Changing a minibinder's side chains against a bacterial nucleotidyl transferase domain

The target was a bacterial polymerase nucleotidyl transferase domain-containing protein: MEPVRTKAEVIERLQAQREQLRGLGVAQLGLFGSFVRDEAGPESDVDLLVDFQLGQKSLHTLVALGDFLEDLLGRKVELLTRPGLSPYIGPHILQSTENVLATAA

The starting design was a three-helix minibinder of 63 residues: SFMEQAESFLPFLKALGKAGKTDILEKLIKKFDKLIANTKDKDLRKFLQVESQLVNAVWKENQ

Modelled complex:
Amino acid sequence: MEPVRTKAEVIERLQAQREQLRGLGVAQLGLFGSFVRDEAGPESDVDLLVDFQLGQKSLHTLVALGDFLEDLLGRKVELLTRPGLSPYIGPHILQSTENVLATAA
Amino acid sequence: SFMEQAESFLPFLKALGKAGKTDILEKLIKKFDKLIANTKDKDLRKFLQVESQLVNAVWKENQ
Repeated sequence: MEPVRTKAEVIERLQAQREQLRGLGVAQLGLFGSFVRDEAGPESDVDLLVDFQLGQKSLHTLVALGDFLEDLLGRKVELLTRPGLSPYIGPHILQSTENVLATAA
Repeated sequence: SFMEQAESFLPFLKALGKAGKTDILEKLIKKFDKLIANTKDKDLRKFLQVESQLVNAVWKENQ
């Protein structure tokens, strides 16, 4: 798809695929980095924090979700999990993360 | 593939955690944080992010 340019475009595309993201094991997605700050440029990656449904987390699921999101958003995606956050930089990521998708309801 | 390399790395990390070598895990965390911050090649950075997440997860399990 054409590359997303704004936070609003990221949110719109994620929400349009809510059921497919649920099927990939996603419980929640948070947005951080340049897109959440409305500072994204032509080369910016989309930075996402994923919470998986109970029992759905695996390395295979994370890689598959990353590939799906790159196709959906038209950008490289940095996809992180809470257990995977560095204790040195993770707190800053969490402080700046905005929840943009929940698959329950 | 990133998957195969990550699956090979994980048993080594878990052994460090079991041995109480959290100081080694912390050094690896800092090294990965620096490497990721300084790497512009997007494919290499994606690989480093996968490996880094494994280190961070094992470290957290052993806190």

Every structure and every shift in binding described here was computed, not measured.

The site on the target had a hydrophobic helical patch around Leu59 and Val63, a strand from Glu78 to Leu80 leading through Thr81 and Pro83 to a loop bearing Ser86, Pro87 and Tyr88, and a charged region including Asp45, Asp67, Glu70 and Lys76. The binder's first helix rested on the hydrophobic patch, its second met the loop, and its third ran from the charged region along the strand to Pro83 and the loop.

1. The change I29V shortened a side chain in the binder's second helix that lay against target Pro87 and Tyr88. The sequence containing it was predicted to bind about as tightly as the starting design, and Ile29 stayed. Valine reached the same two rings, and binder Glu26 gained a hydrogen bond to target Tyr88. The extra carbon of isoleucine apparently mattered little.

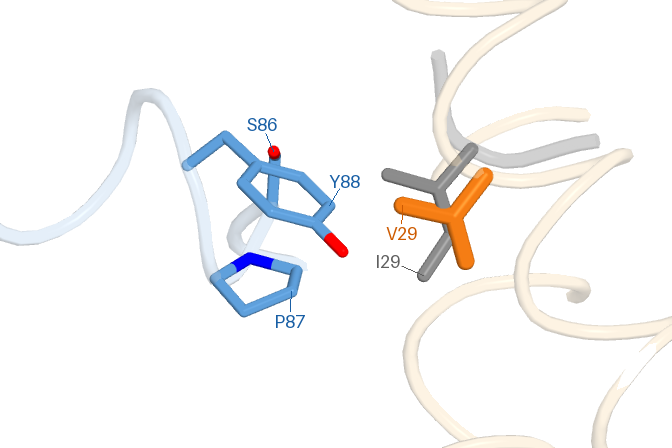
I29V beside target Ser86, Pro87 and Tyr88, with the old side chain in gray, the new one in orange and target residues in blue. In every panel, a dashed line is a polar contact in that particular model; the discussion ignores those that don't recur across predictions.

2. Q53L replaced a third-helix glutamine that hydrogen-bonded to the target backbone at Leu79 and Thr81 and to the Thr81 side chain, while touching Leu80 and Gly84. The variant was predicted to be a far worse binder than the best design so far and was dropped. It could not be placed reliably on the target. Leucine has similar bulk but no amide, so the loss of those hydrogen bonds was the likely cause.

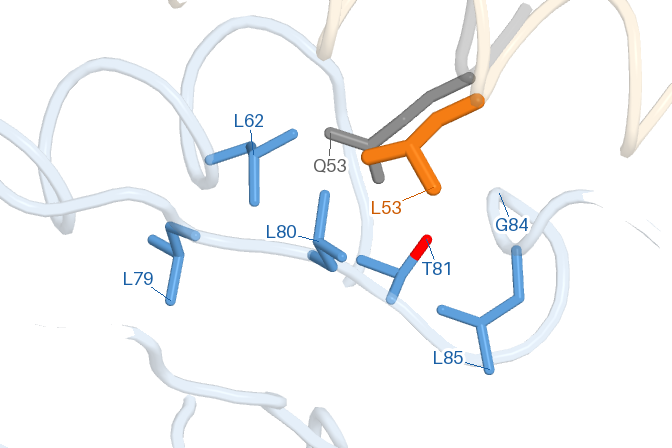
Q53L laid onto the earlier design's pose, near target Leu79, Leu80, Thr81 and Gly84.

3. A57W put a large aromatic ring in the third helix, where alanine had met only target Pro83, through packing and a backbone hydrogen bond. The change was predicted to be highly beneficial for binding, and this became the best design so far. Tryptophan lay against target Lys57, Ser58, Leu59, Leu62 and Pro83 and hydrogen-bonded to Thr81. Elsewhere, binder Arg45 reached target Glu78, and binder Asn56 lost touch with target Leu85. The indole probably filled space that alanine had left empty between the hydrophobic patch and Pro83.

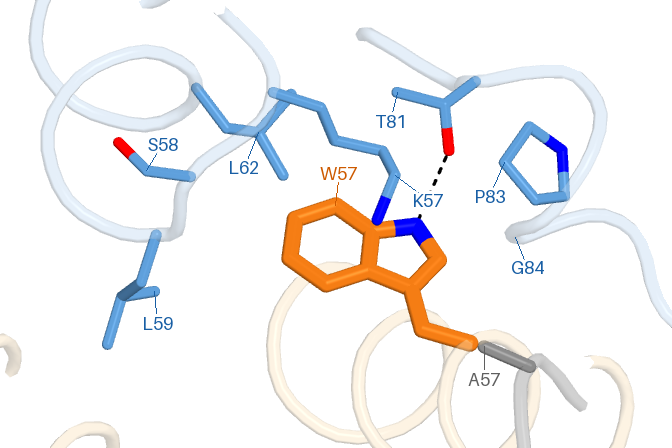
A57W among target Lys57, Ser58, Leu59, Leu62, Thr81 and Pro83.

4. D33P replaced a second-helix aspartate that hydrogen-bonded to target Ser86. In its presence, predicted binding was greatly diminished, so Asp33 was kept. No dependable model of the complex emerged. Proline could not supply the same hydrogen bond and, lacking a backbone NH, may also have distorted the helix that faced the target loop.

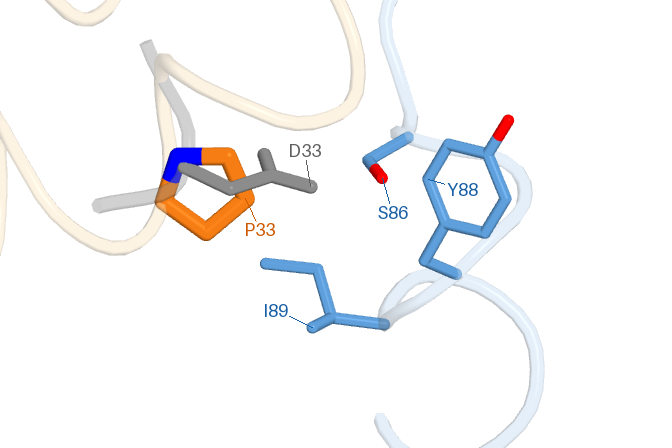
D33P laid onto the earlier design's pose, near target Ser86, Tyr88 and Ile89.

5. The next design carried I29Q, at the isoleucine now resting on target Ser86, Pro87 and Tyr88. Relative to the best design so far, its computed affinity was sharply lowered, and it was set aside. Its position on the target was uncertain. Since valine had been tolerated here, the target's proline and tyrosine rings seemed to need a nonpolar partner, which a flexible amide would poorly provide.

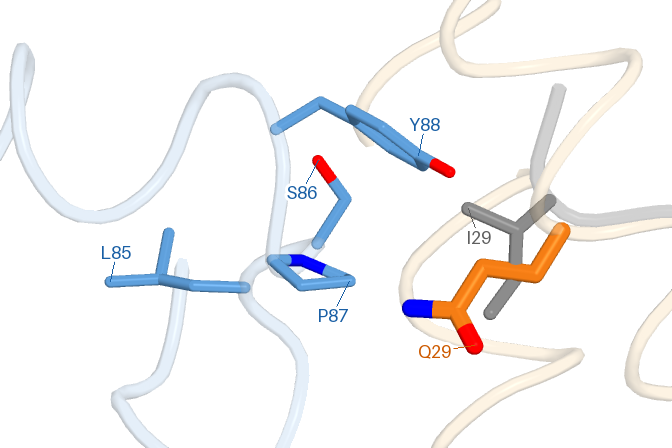
I29Q beside target Leu85, Ser86, Pro87 and Tyr88.

6. W57I exchanged the tryptophan spanning target Leu59, Leu62, Thr81 and Pro83 for a smaller, branched side chain. Predicted affinity declined steeply, and Trp57 remained. Isoleucine touched only target Pro83, and new contacts from binder Glu26 to target Tyr88 and from binder Asn56 to target Leu85 did not compensate. Hydrophobic character alone appeared insufficient without the reach of the indole, and perhaps its hydrogen bond.

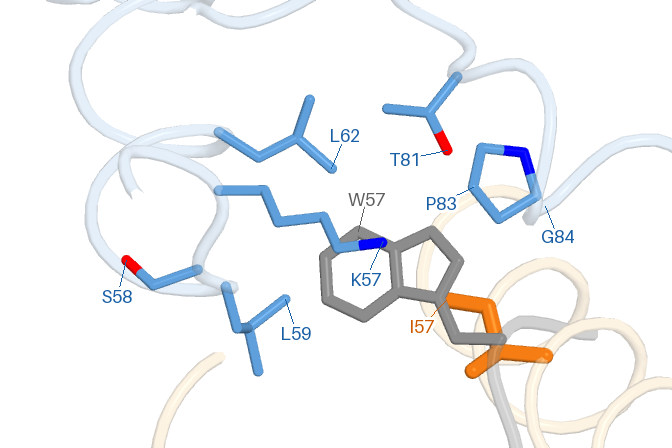
W57I among target Lys57, Leu59, Leu62, Thr81 and Pro83.

7. N56I altered a third-helix asparagine that touched target Gly84 and hydrogen-bonded to its backbone. This sequence was predicted to bind with essentially unchanged tightness and was not adopted. Isoleucine gave up the hydrogen bond but lay along target Gly84, Leu85 and Ser86. Neighbouring contacts also shifted, with binder Gln53 trading its backbone partner Leu79 on the target for Gly84. The gains and losses may have roughly cancelled.

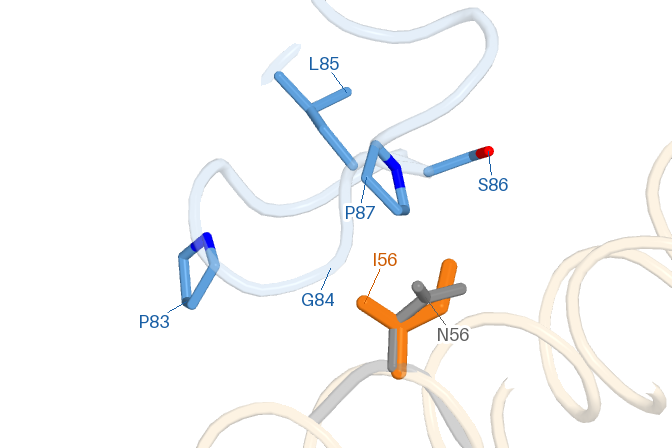
N56I beside target Gly84, Leu85 and Ser86.

8. R45V replaced a third-helix arginine that lay against target Glu78 and formed a salt bridge with it. The variant was modelled as a much poorer binder and was discarded. It gave no trustworthy bound arrangement. Valine could neither reach far nor complement the acid, and its branching near the backbone suits helices poorly, so both charge and folding may have contributed.

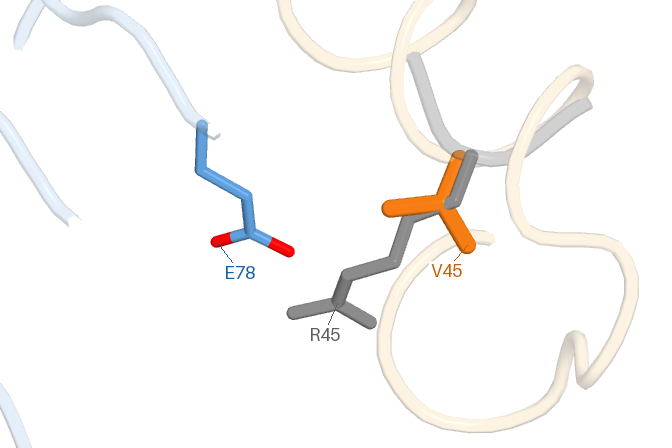
R45V laid onto the earlier design's pose, with target Glu78.

9. F2R, E7R and Q53N came together. In the first helix, Phe2 had touched target Val63 and Glu7 had grazed target Leu59, while Gln53 held its hydrogen bonds from the third helix. The combination was predicted to be strongly detrimental and was not kept. The binder shifted: its Arg2 and Arg7 formed salt bridges with target Asp45 and Asp67, respectively, and its Met3 and Ala6 left target Leu59. Binder Asn53 still bonded to target Thr81 but no longer to Leu79. The arginines may have pulled the first helix out of place, though no single change could be blamed.

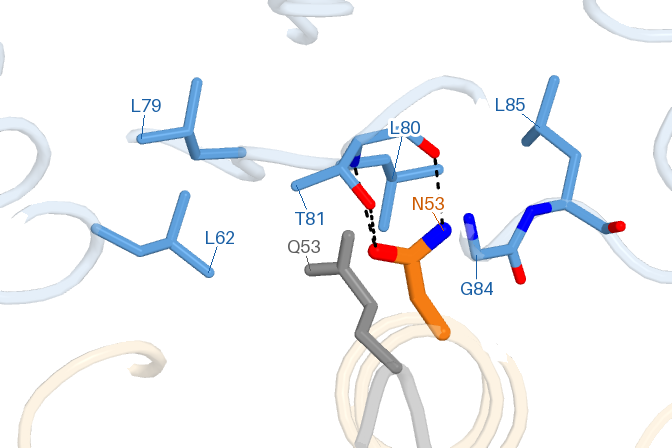
Q53N near target Leu79, Leu80, Thr81 and Gly84.

10. T39A, W57M and W59Y changed a binder loop threonine with no lasting target contact, the tryptophan between target Leu59 and Pro83, and another tryptophan resting on target Pro87. With all three present, predicted binding was much weaker, and none was carried forward. The complex could not be modelled with confidence. Losing Trp57 was a plausible cause, given W57I, but the other changes may have shared in it.

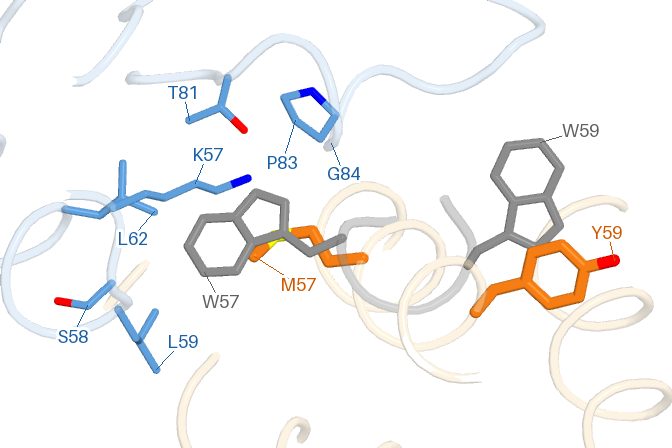
W57M and W59Y, with target Lys57, Leu59, Leu62, Thr81 and Pro83.

11. Next came Q49R, at a third-helix glutamine that only brushed target Glu78 and Leu80. Computed affinity was raised, and this design, carrying A57W and Q49R, became the best so far. The arginine formed a salt bridge with target Glu78. Its length and positive charge probably turned a marginal contact into a useful one, a helical turn away from binder Arg45.

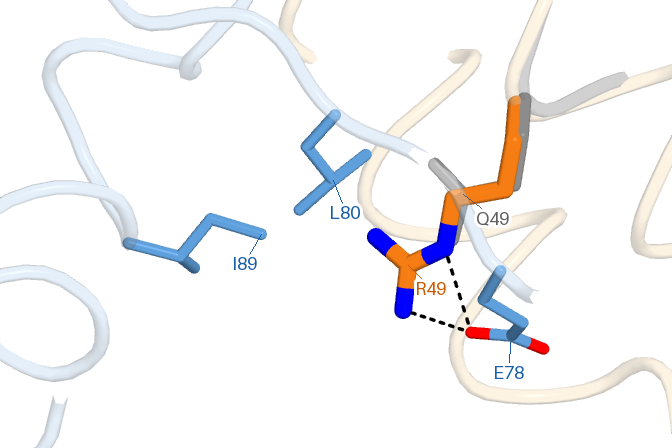
Q49R near target Glu78, Leu80 and Ile89.

12. F2D, E7D and R49K altered the binder's contact with target Val63, a hydrogen bond now seen to target His60, and the salt bridge to target Glu78, respectively. The affinity prediction was a decline from the best design so far, which stayed in place. Binder Lys49 preserved the salt bridge, but Asp2 made no lasting contact and Asp7 merely skimmed target Leu59. Binder Lys42 also lost a salt bridge to target Glu43. Weaker first-helix contacts offered one explanation, although the lysine was never tested alone.

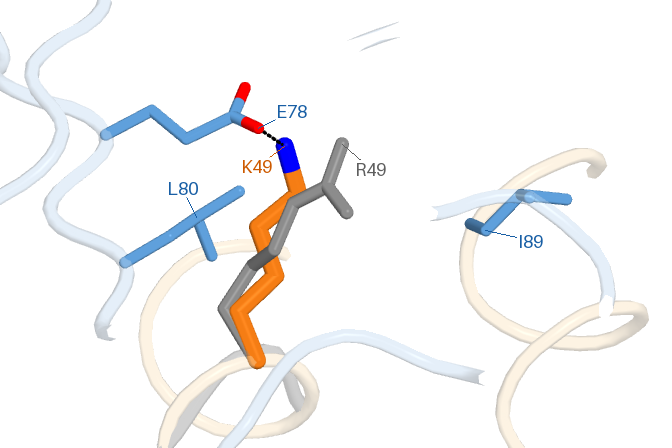
R49K near target Glu78, Leu80 and Ile89.

13. L54I replaced a third-helix leucine that sat against target Leu59. The sequence containing it was predicted to bind more loosely, so Leu54 was retained. Isoleucine scarcely reached that target residue. The two side chains have the same atoms, which suggested that moving the branch toward the backbone spoiled the fit.

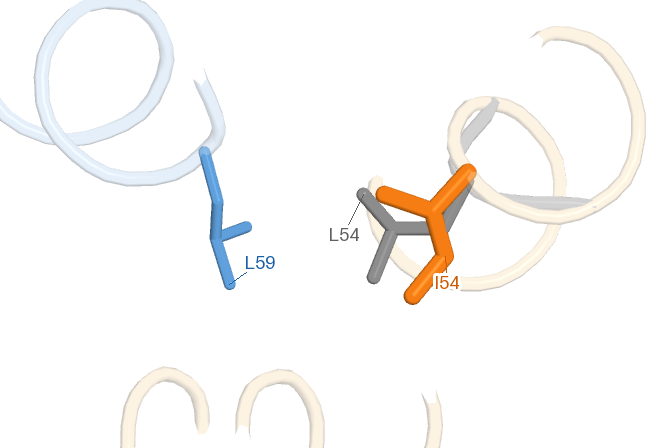
L54I beside target Leu59.

14. K14E reversed the charge of a first-helix residue that had no persistent contact with the target. The variant was predicted to be about as good a binder as the best design so far, and Lys14 stayed. Glutamate found no partner either, so the position was probably too far from the target for its charge to matter.

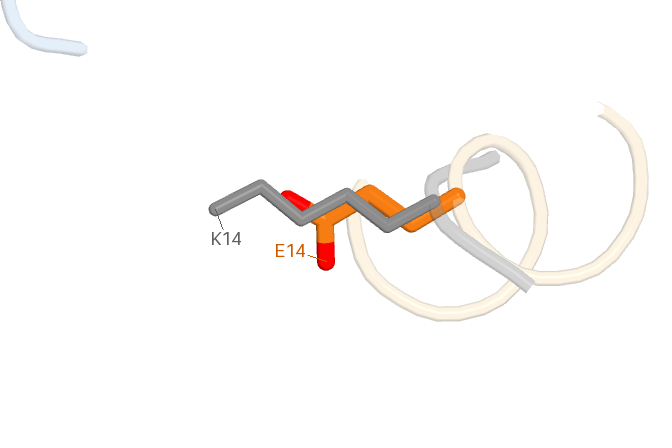
K14E, with no target residue near enough to be drawn.

15. S8A and P11A in the first helix were combined with V58I in the third, all at positions without stable target contacts. The set was predicted to benefit binding, and all three joined the best design so far. The new residues made no stable target contacts either, so the interface did not explain the gain. Alanine favors helices more than serine or proline does, and isoleucine might have improved internal packing, but their contributions were not separated.

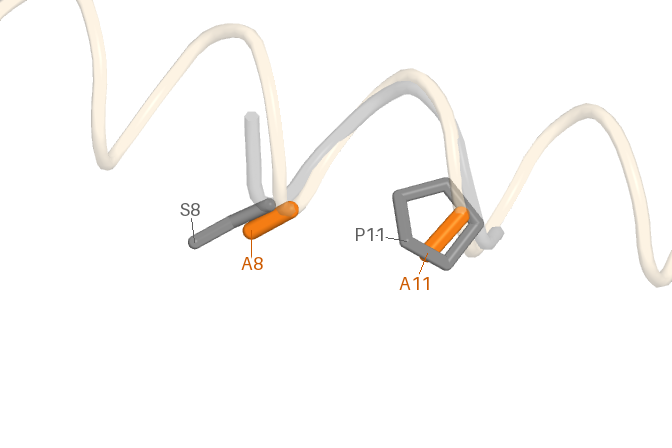
S8A and P11A, with no target residue near enough to be drawn.

16. E7A trimmed a first-helix glutamate that now lay against target Leu59. In its presence, modelled binding appeared unaffected, and Glu7 was kept. Alanine made only glancing contact with the same leucine, suggesting that the glutamate's packing had been worth little.

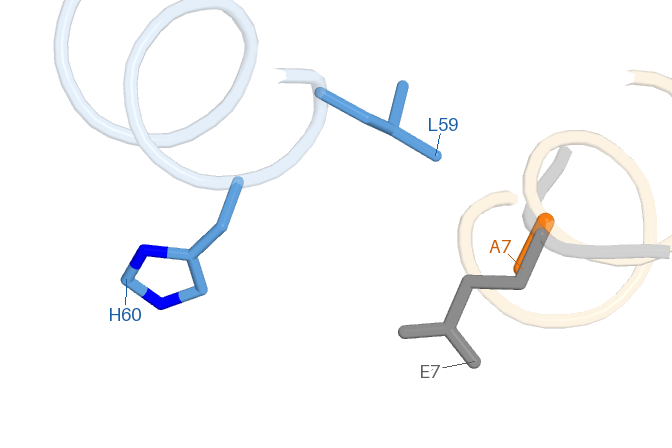
E7A beside target Leu59 and His60.

17. D43Q removed the charge from a third-helix aspartate that formed a salt bridge with target Lys76. Expected affinity was neither clearly raised nor lowered, and the change was not taken up. Glutamine hydrogen-bonded to the same lysine, while binder Phe2 lost contact with target Val63. A neutral polar partner seemed to serve the lysine about as well as a charged one.

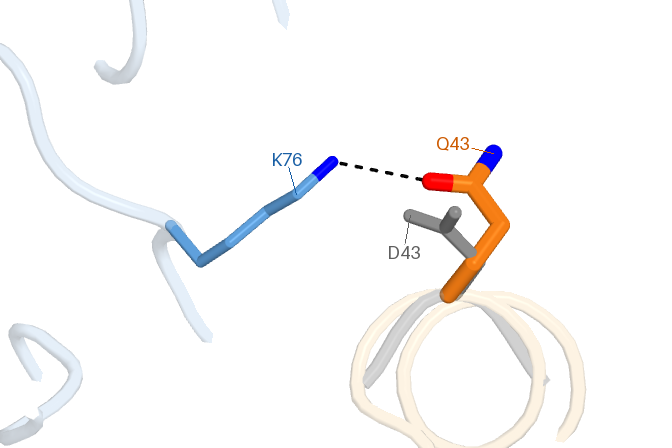
D43Q beside target Lys76.

18. Q53L, W57Y and W59L changed three third-helix residues: the glutamine bonded to target Leu79 and Thr81, the tryptophan between target Leu59 and Pro83, and the tryptophan on target Pro87. Predicted affinity fell far below that of the best design so far, and the set was rejected. No reliable binding geometry was found. Q53L alone had been very damaging earlier and could have accounted for this, leaving the effects of the other two unknown.

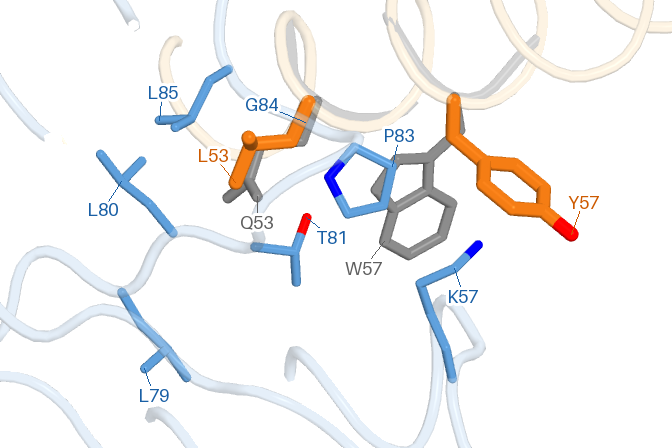
W57Y and Q53L laid onto the earlier design's pose, near target Lys57, Leu79, Thr81 and Pro83.

19. A15S added a hydroxyl at a first-helix position with no sustained target contact. The sequence containing it was predicted to bind about as tightly as before, and Ala15 remained. Serine did not engage the target either, which probably explained the indifference.

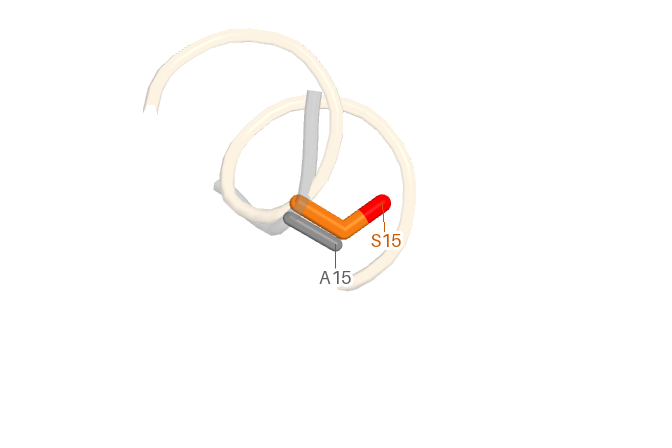
A15S, with no target residue near enough to be drawn.

The best design overall was design 15, carrying S8A, P11A, Q49R, A57W and V58I: SFMEQAEAFLAFLKALGKAGKTDILEKLIKKFDKLIANTKDKDLRKFLRVESQLVNWIWKENQ

It was predicted to bind far better than the starting design, and its interface was modelled with confidence.

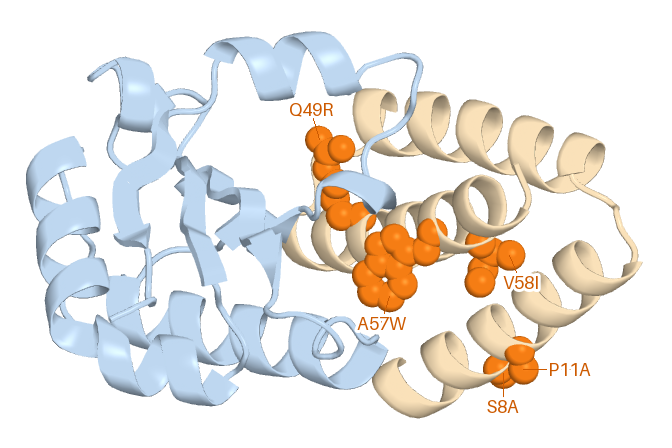
The whole final complex, with the target in pale blue, the binder in pale orange and the side chains that differ from the start as orange spheres.

The predictions favored a binder anchored by its third helix. Position 57 did best with tryptophan, broad enough to span target Leu59, Leu62 and Pro83 while hydrogen-bonding to Thr81. Position 53 favored glutamine, whose amide met the target backbone and Thr81. Arginines at binder positions 45 and 49 complemented target Glu78, and leucine at 54 fitted target Leu59 better than isoleucine did. Binder Lys42 and Lys46 paired with acids in the target's charged region, though neither was varied.

On the second helix, the predictions favored isoleucine or valine at 29, facing target Pro87 and Tyr88, and aspartate over proline at 33. On the first, Phe2, Met3 and Ala6 covered the target's hydrophobic patch, though none was tested alone. Away from the interface, alanines at 8 and 11 with isoleucine at 58 helped as a group. Binder positions 7, 14, 15, 43 and 56 accepted the single changes tried without gain. The changes to avoid, by these predictions, were shrinking Trp57, making position 53 nonpolar or position 29 polar, replacing Arg45 with a short nonpolar residue, and putting proline into the second helix.